# Side-chain swaps in a minibinder against a NUDIX domain protein

The binder covered a surface of an Actinomycetota NUDIX domain-containing protein formed by a short aromatic helix, neighbouring strands and lysine-bearing loops. All structures and binding effects described here were model predictions, and experiments might show otherwise.

Target sequence: MPLRSSGLMPFRLADGLEVLIAHPGGPFWARKDEDAWSLVKGVGDPEETDKETARREFTEETGWAVDDDGWHPLGETTLKSGKRIVAWAVEADFDPDSLQPGHFEMEWKGRQMTFPEIDRVEWFEPDEAIRRLNPAQGVFVERLLEMLTTDTKIPKGNDL

Starting binder, a helical protein of 66 residues: NEEEYEKLYYEFMEAMKEDKDEFEGKSDEEIREIIRKNLGKSNREYFDEFFFETDDDEFLEELLKD

Backbone model:
Amino acid sequence: MPLRSSGLMPFRLADGLEVLIAHPGGPFWARKDEDAWSLVKGVGDPEETDKETARREFTEETGWAVDDDGWHPLGETTLKSGKRIVAWAVEADFDPDSLQPGHFEMEWKGRQMTFPEIDRVEWFEPDEAIRRLNPAQGVFVERLLEMLTTDTKIPKGNDL
Amino acid sequence: NEEEYEKLYYEFMEAMKEDKDEFEGKSDEEIREIIRKNLGKSNREYFDEFFFETDDDEFLEELLKD
Repeated sequence: MPLRSSGLMPFRLADGLEVLIAHPGGPFWARKDEDAWSLVKGVGDPEETDKETARREFTEETGWAVDDDGWHPLGETTLKSGKRIVAWAVEADFDPDSLQPGHFEMEWKGRQMTFPEIDRVEWFEPDEAIRRLNPAQGVFVERLLEMLTTDTKIPKGNDL
Repeated sequence: NEEEYEKLYYEFMEAMKEDKDEFEGKSDEEIREIIRKNLGKSNREYFDEFFFETDDDEFLEELLKD
């Protein structure tokens, strides 16, 4: 049965909306850019809520602490594999150069090599984020933008 | 950093290319299964997700390249 993962997408309001997304590490993703990025996410322990999972995985994968107040639910999506992702957005401003990723072992015929779980993060405007994200995850950016414009957090016409 | 991660990619690719003859004459699906079986058991979910989530011929093309 496909597992469910929980993700967190930081956003900031600079000259417009920007979101922080991650590029997966390891050899298979190394040469991929478009359709390849993801929210920082992971699979929960049986005793965790989805929100607790998203917070724990975010810190484990990035090295950054994050409050769990004021998160915006983004709902869920389903990957081609049938795996579900439940996500939140949080307003925060992280420096991509301070990323401290977790690592994993890749084994080929008994030989092991160590790779970062994510090899970089970056801030993108919505259109660029959608282009780079796994196609199933682009909806999270769309939902955030819609929520913020409907909820008057981002004024129409950028009058700030 | 990018240079270090690119080196790791090539080292892994070279390790897989040592067994290139096992892939000869195989369909892409057969090659994926050979790869899957020779990865560590904990790596198989990561591998499966990659091929379910992308239609990526580039990795197999590089692997099969002489």

Each mutant was made from, and compared with, the best design so far, called the reference.

## M to L at position 16

Binder M16, in the first helix, lay against target W108. The leucine form was predicted to perform worse against the target than the reference. L16 still touched W108, but binder F12 lost contact with target W108 and F115, suggesting that the branched side chain disturbed its neighbour's packing.

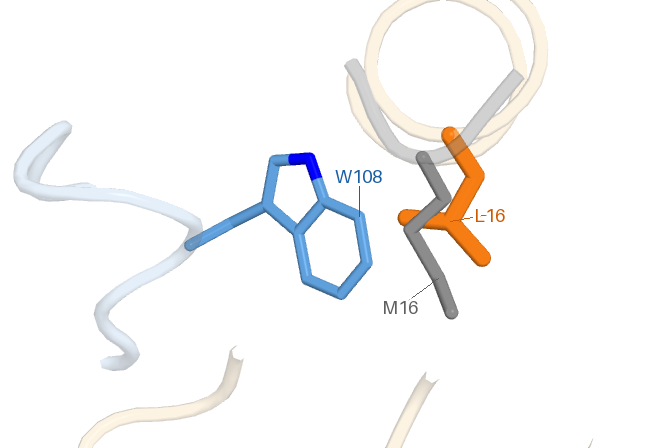
M to L at position 16 beside target W108, with the old side chain gray, the new one orange and target residues blue. Only one of the repeated predictions is pictured each time, with dashes for its possible hydrogen bonds; the description keeps to bonds found in a majority of the models.

## E to S at position 45

Binder E45, in the third helix, only grazed target L3. The mutant's predicted affinity was far lower than the reference's. It could not be placed on the target with confidence, and the faint original contact did not explain so large a loss.

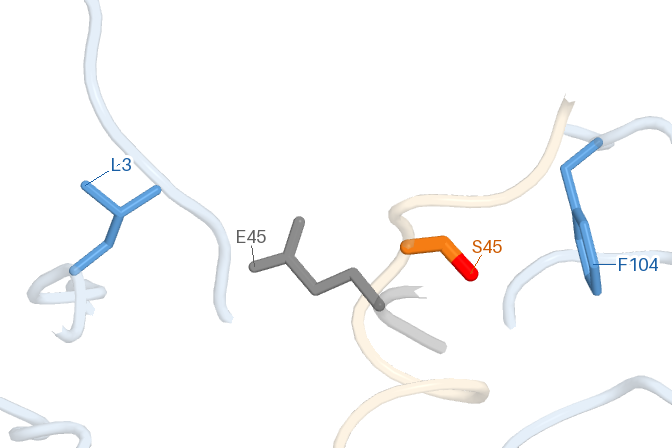
E to S at position 45, overlaid on the reference pose near target L3 and F104.

## K to R at position 7

Binder K7, in the first helix, had no stable contact with the target. Introducing arginine had essentially no effect on predicted binding, and lysine was kept. R7 also stayed clear of the target, so this charge-preserving swap probably altered little.

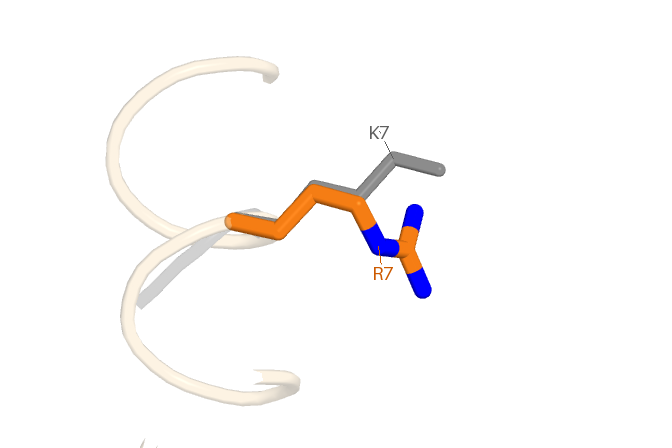
K to R at position 7, with no target residue near enough to draw.

## F to I at position 23

Binder F23, in the first helix, rested on target W108. The isoleucine form was predicted to perform far worse than the reference. I23 made no lasting contact, the binder shifted, and its D19 and I35 lost their hold on W108. The large ring probably helped to enclose the tryptophan.

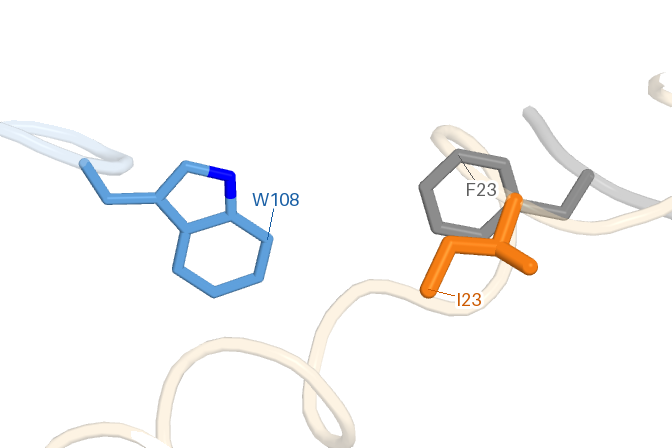
F to I at position 23 beside target W108.

## F to H at position 47

Binder F47, in the third helix, packed against target F28. The mutant's computed affinity was higher, and it became the reference. H47 kept that contact, while neighbouring Y46 gained packing against target G26 and P27 and a hydrogen bond to the F28 backbone. The smaller, more polar ring may have let the tyrosine settle closer.

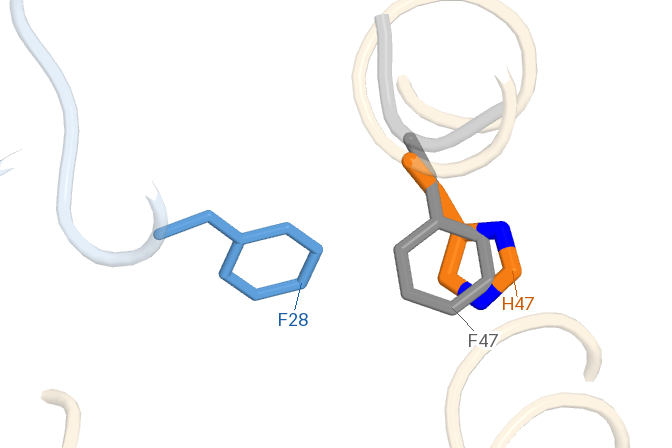
F to H at position 47 beside target F28.

## E to I at position 6

Binder E6, in the first helix, formed a salt bridge with target R31. Introducing isoleucine greatly impaired predicted binding. I6 did not engage the target, and binder D19 and N38 lost bonds to the distant target K109. Losing a favourable charge may have contributed, but did not readily explain those remote changes.

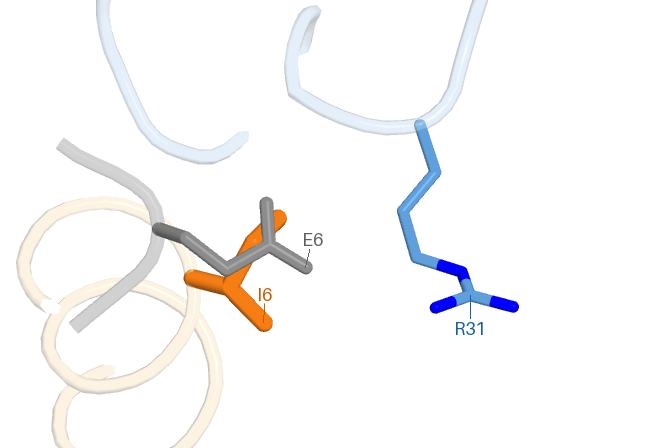
E to I at position 6 beside target R31.

## G to K at position 40

Binder G40, in a loop, shared a backbone hydrogen bond with target E107. The lysine form was predicted to perform worse than the reference. That bond survived, but the binder moved, gaining backbone bonding to target E105 and losing the links from its D19 and N38 to target K109. Glycine may have allowed a loop shape less accessible to lysine.

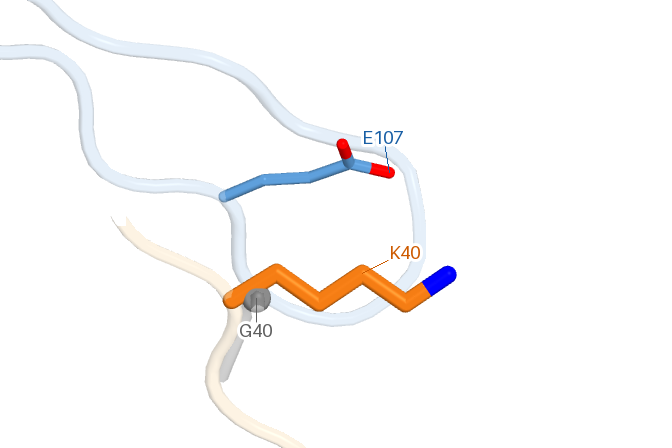
G to K at position 40 beside target E107.

## Y to E at position 5 and D to Y at position 28

Binder Y5, in the first helix, lay on target P116 and D119, while D28, in the second, had no stable target contact. The mutant's predicted affinity was higher, so both swaps joined H47 in the reference. E5 kept the tyrosine's partners despite sharing the negative charge of D119, Y28 stayed off the target, and binder E58 gained a salt bridge to target K32. The local contacts offered no clear explanation, and neither swap could be credited alone.

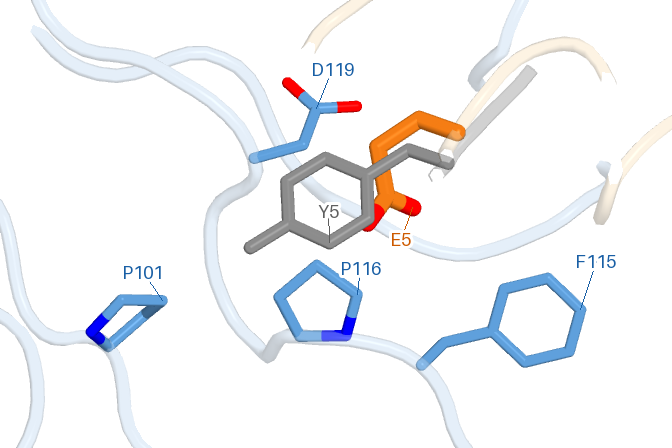
Y to E at position 5 near target F115, P116 and D119.

## E to M at position 22 and E to N at position 45

In this reference, binder E22 and E45 formed salt bridges with target K109 and K83, respectively. Together the swaps greatly impaired predicted binding. M22 leaned on target W108, and N45 hydrogen-bonded to target K41, E57 and E61. The new contacts apparently could not replace the charge pairs, although each swap's share was unresolved.

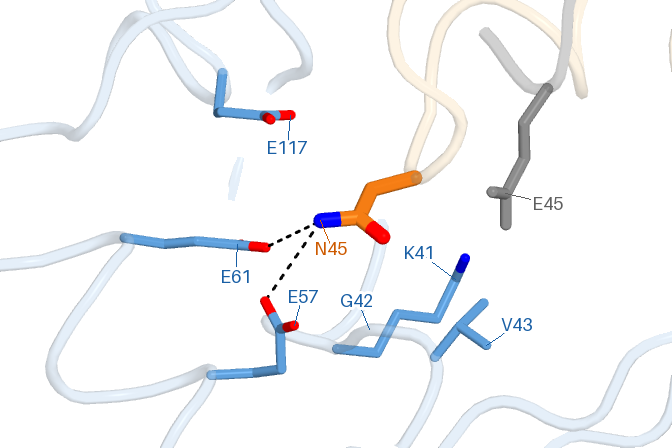
E to N at position 45 near target K41, E57 and E61, with the old binder overlaid on the new pose.

## E to I at position 6 and Y to M at position 9

Binder E6 now lacked a stable target contact, while Y9, on the same helix, covered target P27, A30 and R31. This form was predicted to perform far worse than the reference. I6 touched A30 and M9 kept the tyrosine's partners, but binder N38 and N43 lost hydrogen bonds to the target backbone. With no E6 salt bridge to lose here, that bond could not be a general explanation for isoleucine's poor showing.

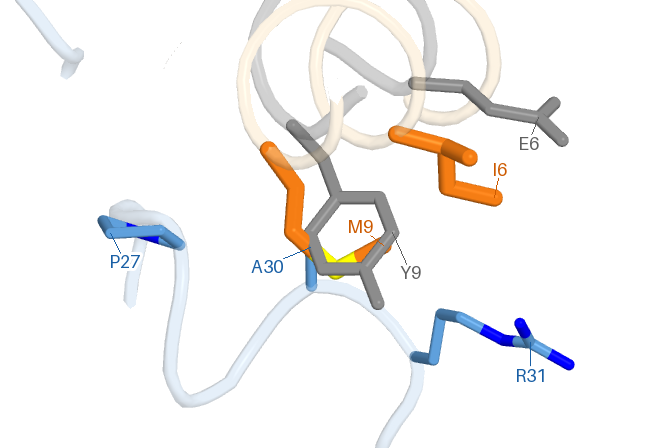
E to I at position 6 and Y to M at position 9 near target P27, A30 and R31.

## E to K at position 11 and Y to H at position 46

Binder E11 touched target M113. Binder Y46 nestled among target G26 to W29, F104 and M106, hydrogen-bonding to the backbone of G25 and F28. The mutant's computed affinity was far below the reference's. K11 still touched M113, whereas H46 met target P24, W29 and F104 and lost the tyrosine's hydrogen bonds. Histidine probably filled the site poorly, though the charge reversal could also have mattered.

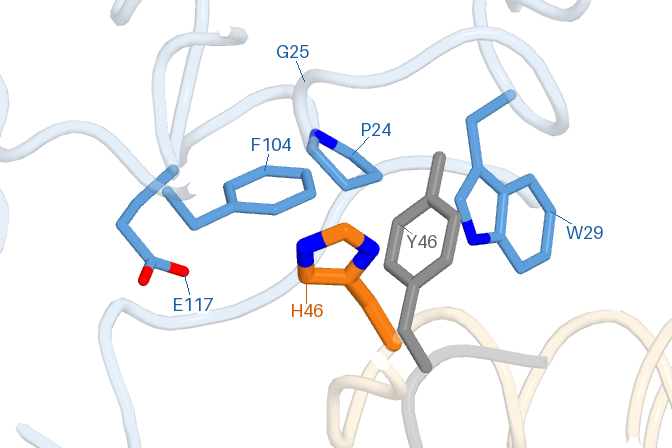
Y to H at position 46 near target P24, W29 and F104, with the old binder overlaid on the new pose.

## A to I at position 15 and D to N at position 57

Binder A15, in the first helix, just brushed target W108 and R111, and D57, in a loop, had no stable target contact. Introducing the pair greatly impaired predicted binding. I15 pressed on target W108, R111 and M113, while N57 remained unengaged. Binder D19 and N38 lost bonds to target K109, perhaps because the added bulk displaced that loop.

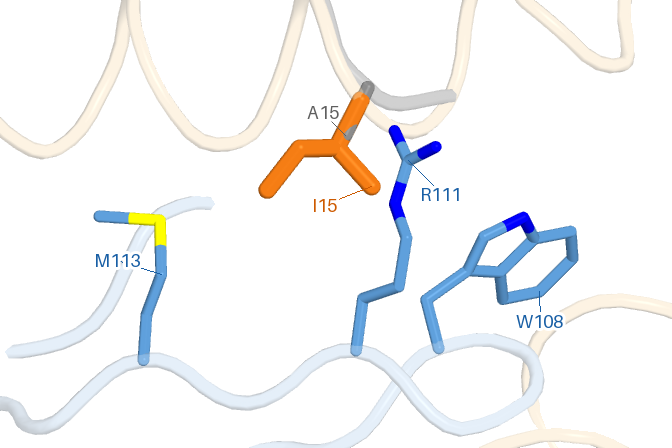
A to I at position 15 near target W108, R111 and M113.

## Y to M at position 9 and E to K at position 11

Binder Y9 lay across target P27, A30 and R31, and E11 against target M113. The doubly swapped form was predicted to perform far worse than the reference. Both new residues kept those partners, yet bonds to target K109 and the E105 backbone disappeared. Either the loss of the ring or a positive charge near target R111 might have been responsible.

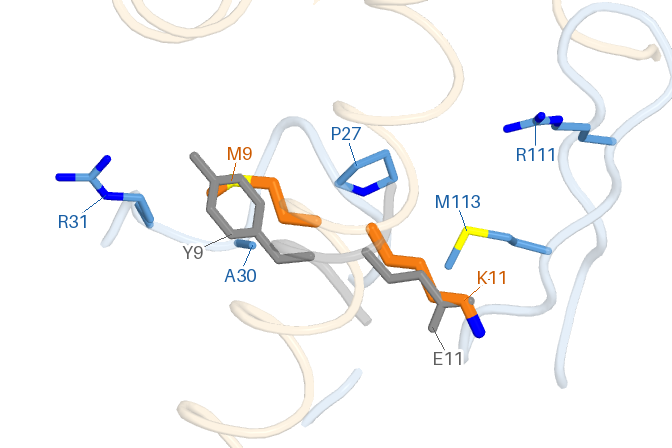
Y to M at position 9 and E to K at position 11 near target P27, A30, R31, R111 and M113.

## M to L at position 16 in the updated reference

Binder M16 still rested on target W108. This time the leucine mutant's predicted affinity was far lower than the reference's. L16 retained the contact, but binder F12 again left target W108 and F115, now touching F28. The repetition suggested that flexible methionine helped keep F12 seated.

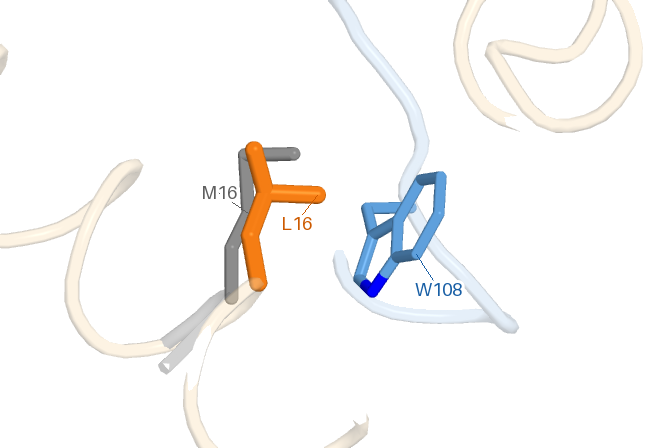
M to L at position 16 beside target W108.

## A to I at position 15 and Y to H at position 46

Binder A15 skimmed target W108 and R111, while Y46 occupied the site between the target's aromatic helix and F104 and M106. Together the swaps greatly impaired modelled binding. I15 packed against target W108, R111 and M113, H46 again lost the tyrosine's hydrogen bonds, and binder N38 and G40 lost their backbone pairing with the target. Crowding at one site and underfilling at the other were both plausible causes.

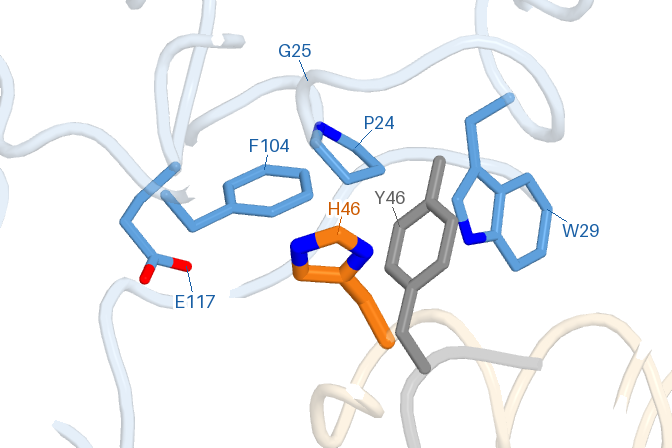
Y to H at position 46 near target P24, W29 and F104, with the old binder overlaid on the new pose.

## E to L at position 22

Binder E22, in the first helix, paired with target K109. The leucine form was predicted to perform far worse than the reference. Like methionine before it, L22 turned to target W108, and binder D19 also lost its salt bridge to K109. This position seemingly needed an acid to secure the lysine.

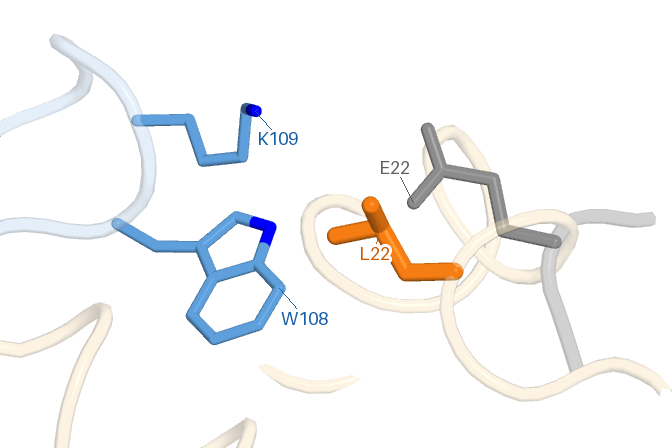
E to L at position 22 near target W108 and K109.

## Y to M at position 9

Binder Y9 spanned target P27, A30 and R31. With this swap alone, computed affinity fell far below the reference's. M9 touched target G26, P27, A30 and F115 but left R31, and binder Y10 lost its hydrogen bond to that arginine. Every mutant carrying M9 fared poorly, suggesting that a broad ring seated this helix better than a flexible chain.

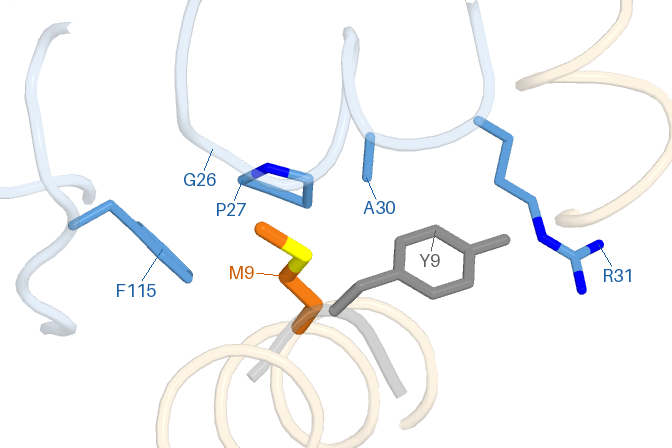
Y to M at position 9 near target G26, P27, A30, R31 and F115.

## A to I at position 15

Binder A15 made only glancing contact with target W108 and R111. Introduced alone, isoleucine greatly impaired predicted binding. It again packed against both residues and target M113, while binder D19 and N38 lost bonds to target K109. This swap was therefore damaging by itself, probably because the space suited only a small side chain.

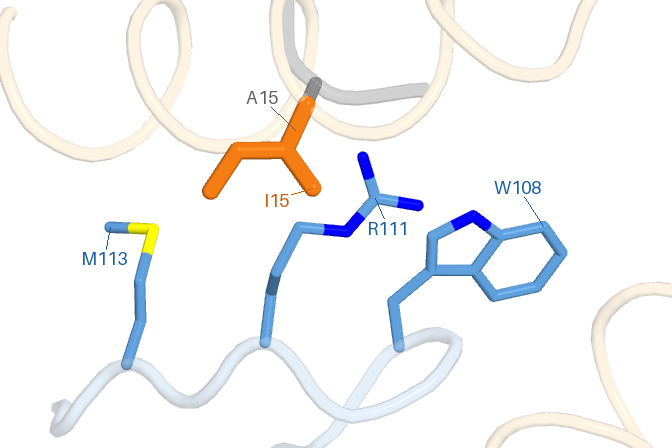
A to I at position 15 near target W108, R111 and M113.

## The resulting design and what the predictions favoured

The best design carried Y to E at position 5, D to Y at position 28 and F to H at position 47. It was predicted to bind better than the starting binder, with a confidently modelled interface.

Its sequence was: NEEEEEKLYYEFMEAMKEDKDEFEGKSYEEIREIIRKNLGKSNREYHDEFFFETDDDEFLEELLKD

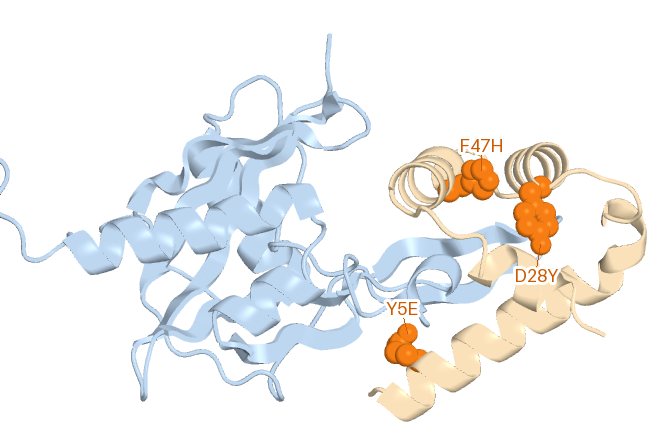
The whole final complex, with the target pale blue, the binder pale orange and side chains differing from the start as orange spheres.

The predictions favoured a close hydrophobic enclosure of target W108 by binder F12, M16, F23 and I35, with a small alanine at position 15. Beside it, target K109 was best met by acids at binder positions 19 and 22, while N38 and G40 paired with the target backbone. The target's aromatic helix favoured tyrosine at binder position 9 and histidine over phenylalanine at 47. Tyrosine also appeared to suit position 46, through packing and hydrogen bonding, although it was never swapped alone.

At the edges, the predictions favoured keeping glutamate at binder positions 6 and 45, for less certain reasons, while position 7 accepted either lysine or arginine. They argued against bulk at 15, branched replacements at 16 and 23, hydrophobic residues at 22 and lysine at 40. Extra packing did not help when it came at the expense of the bonds around target K109.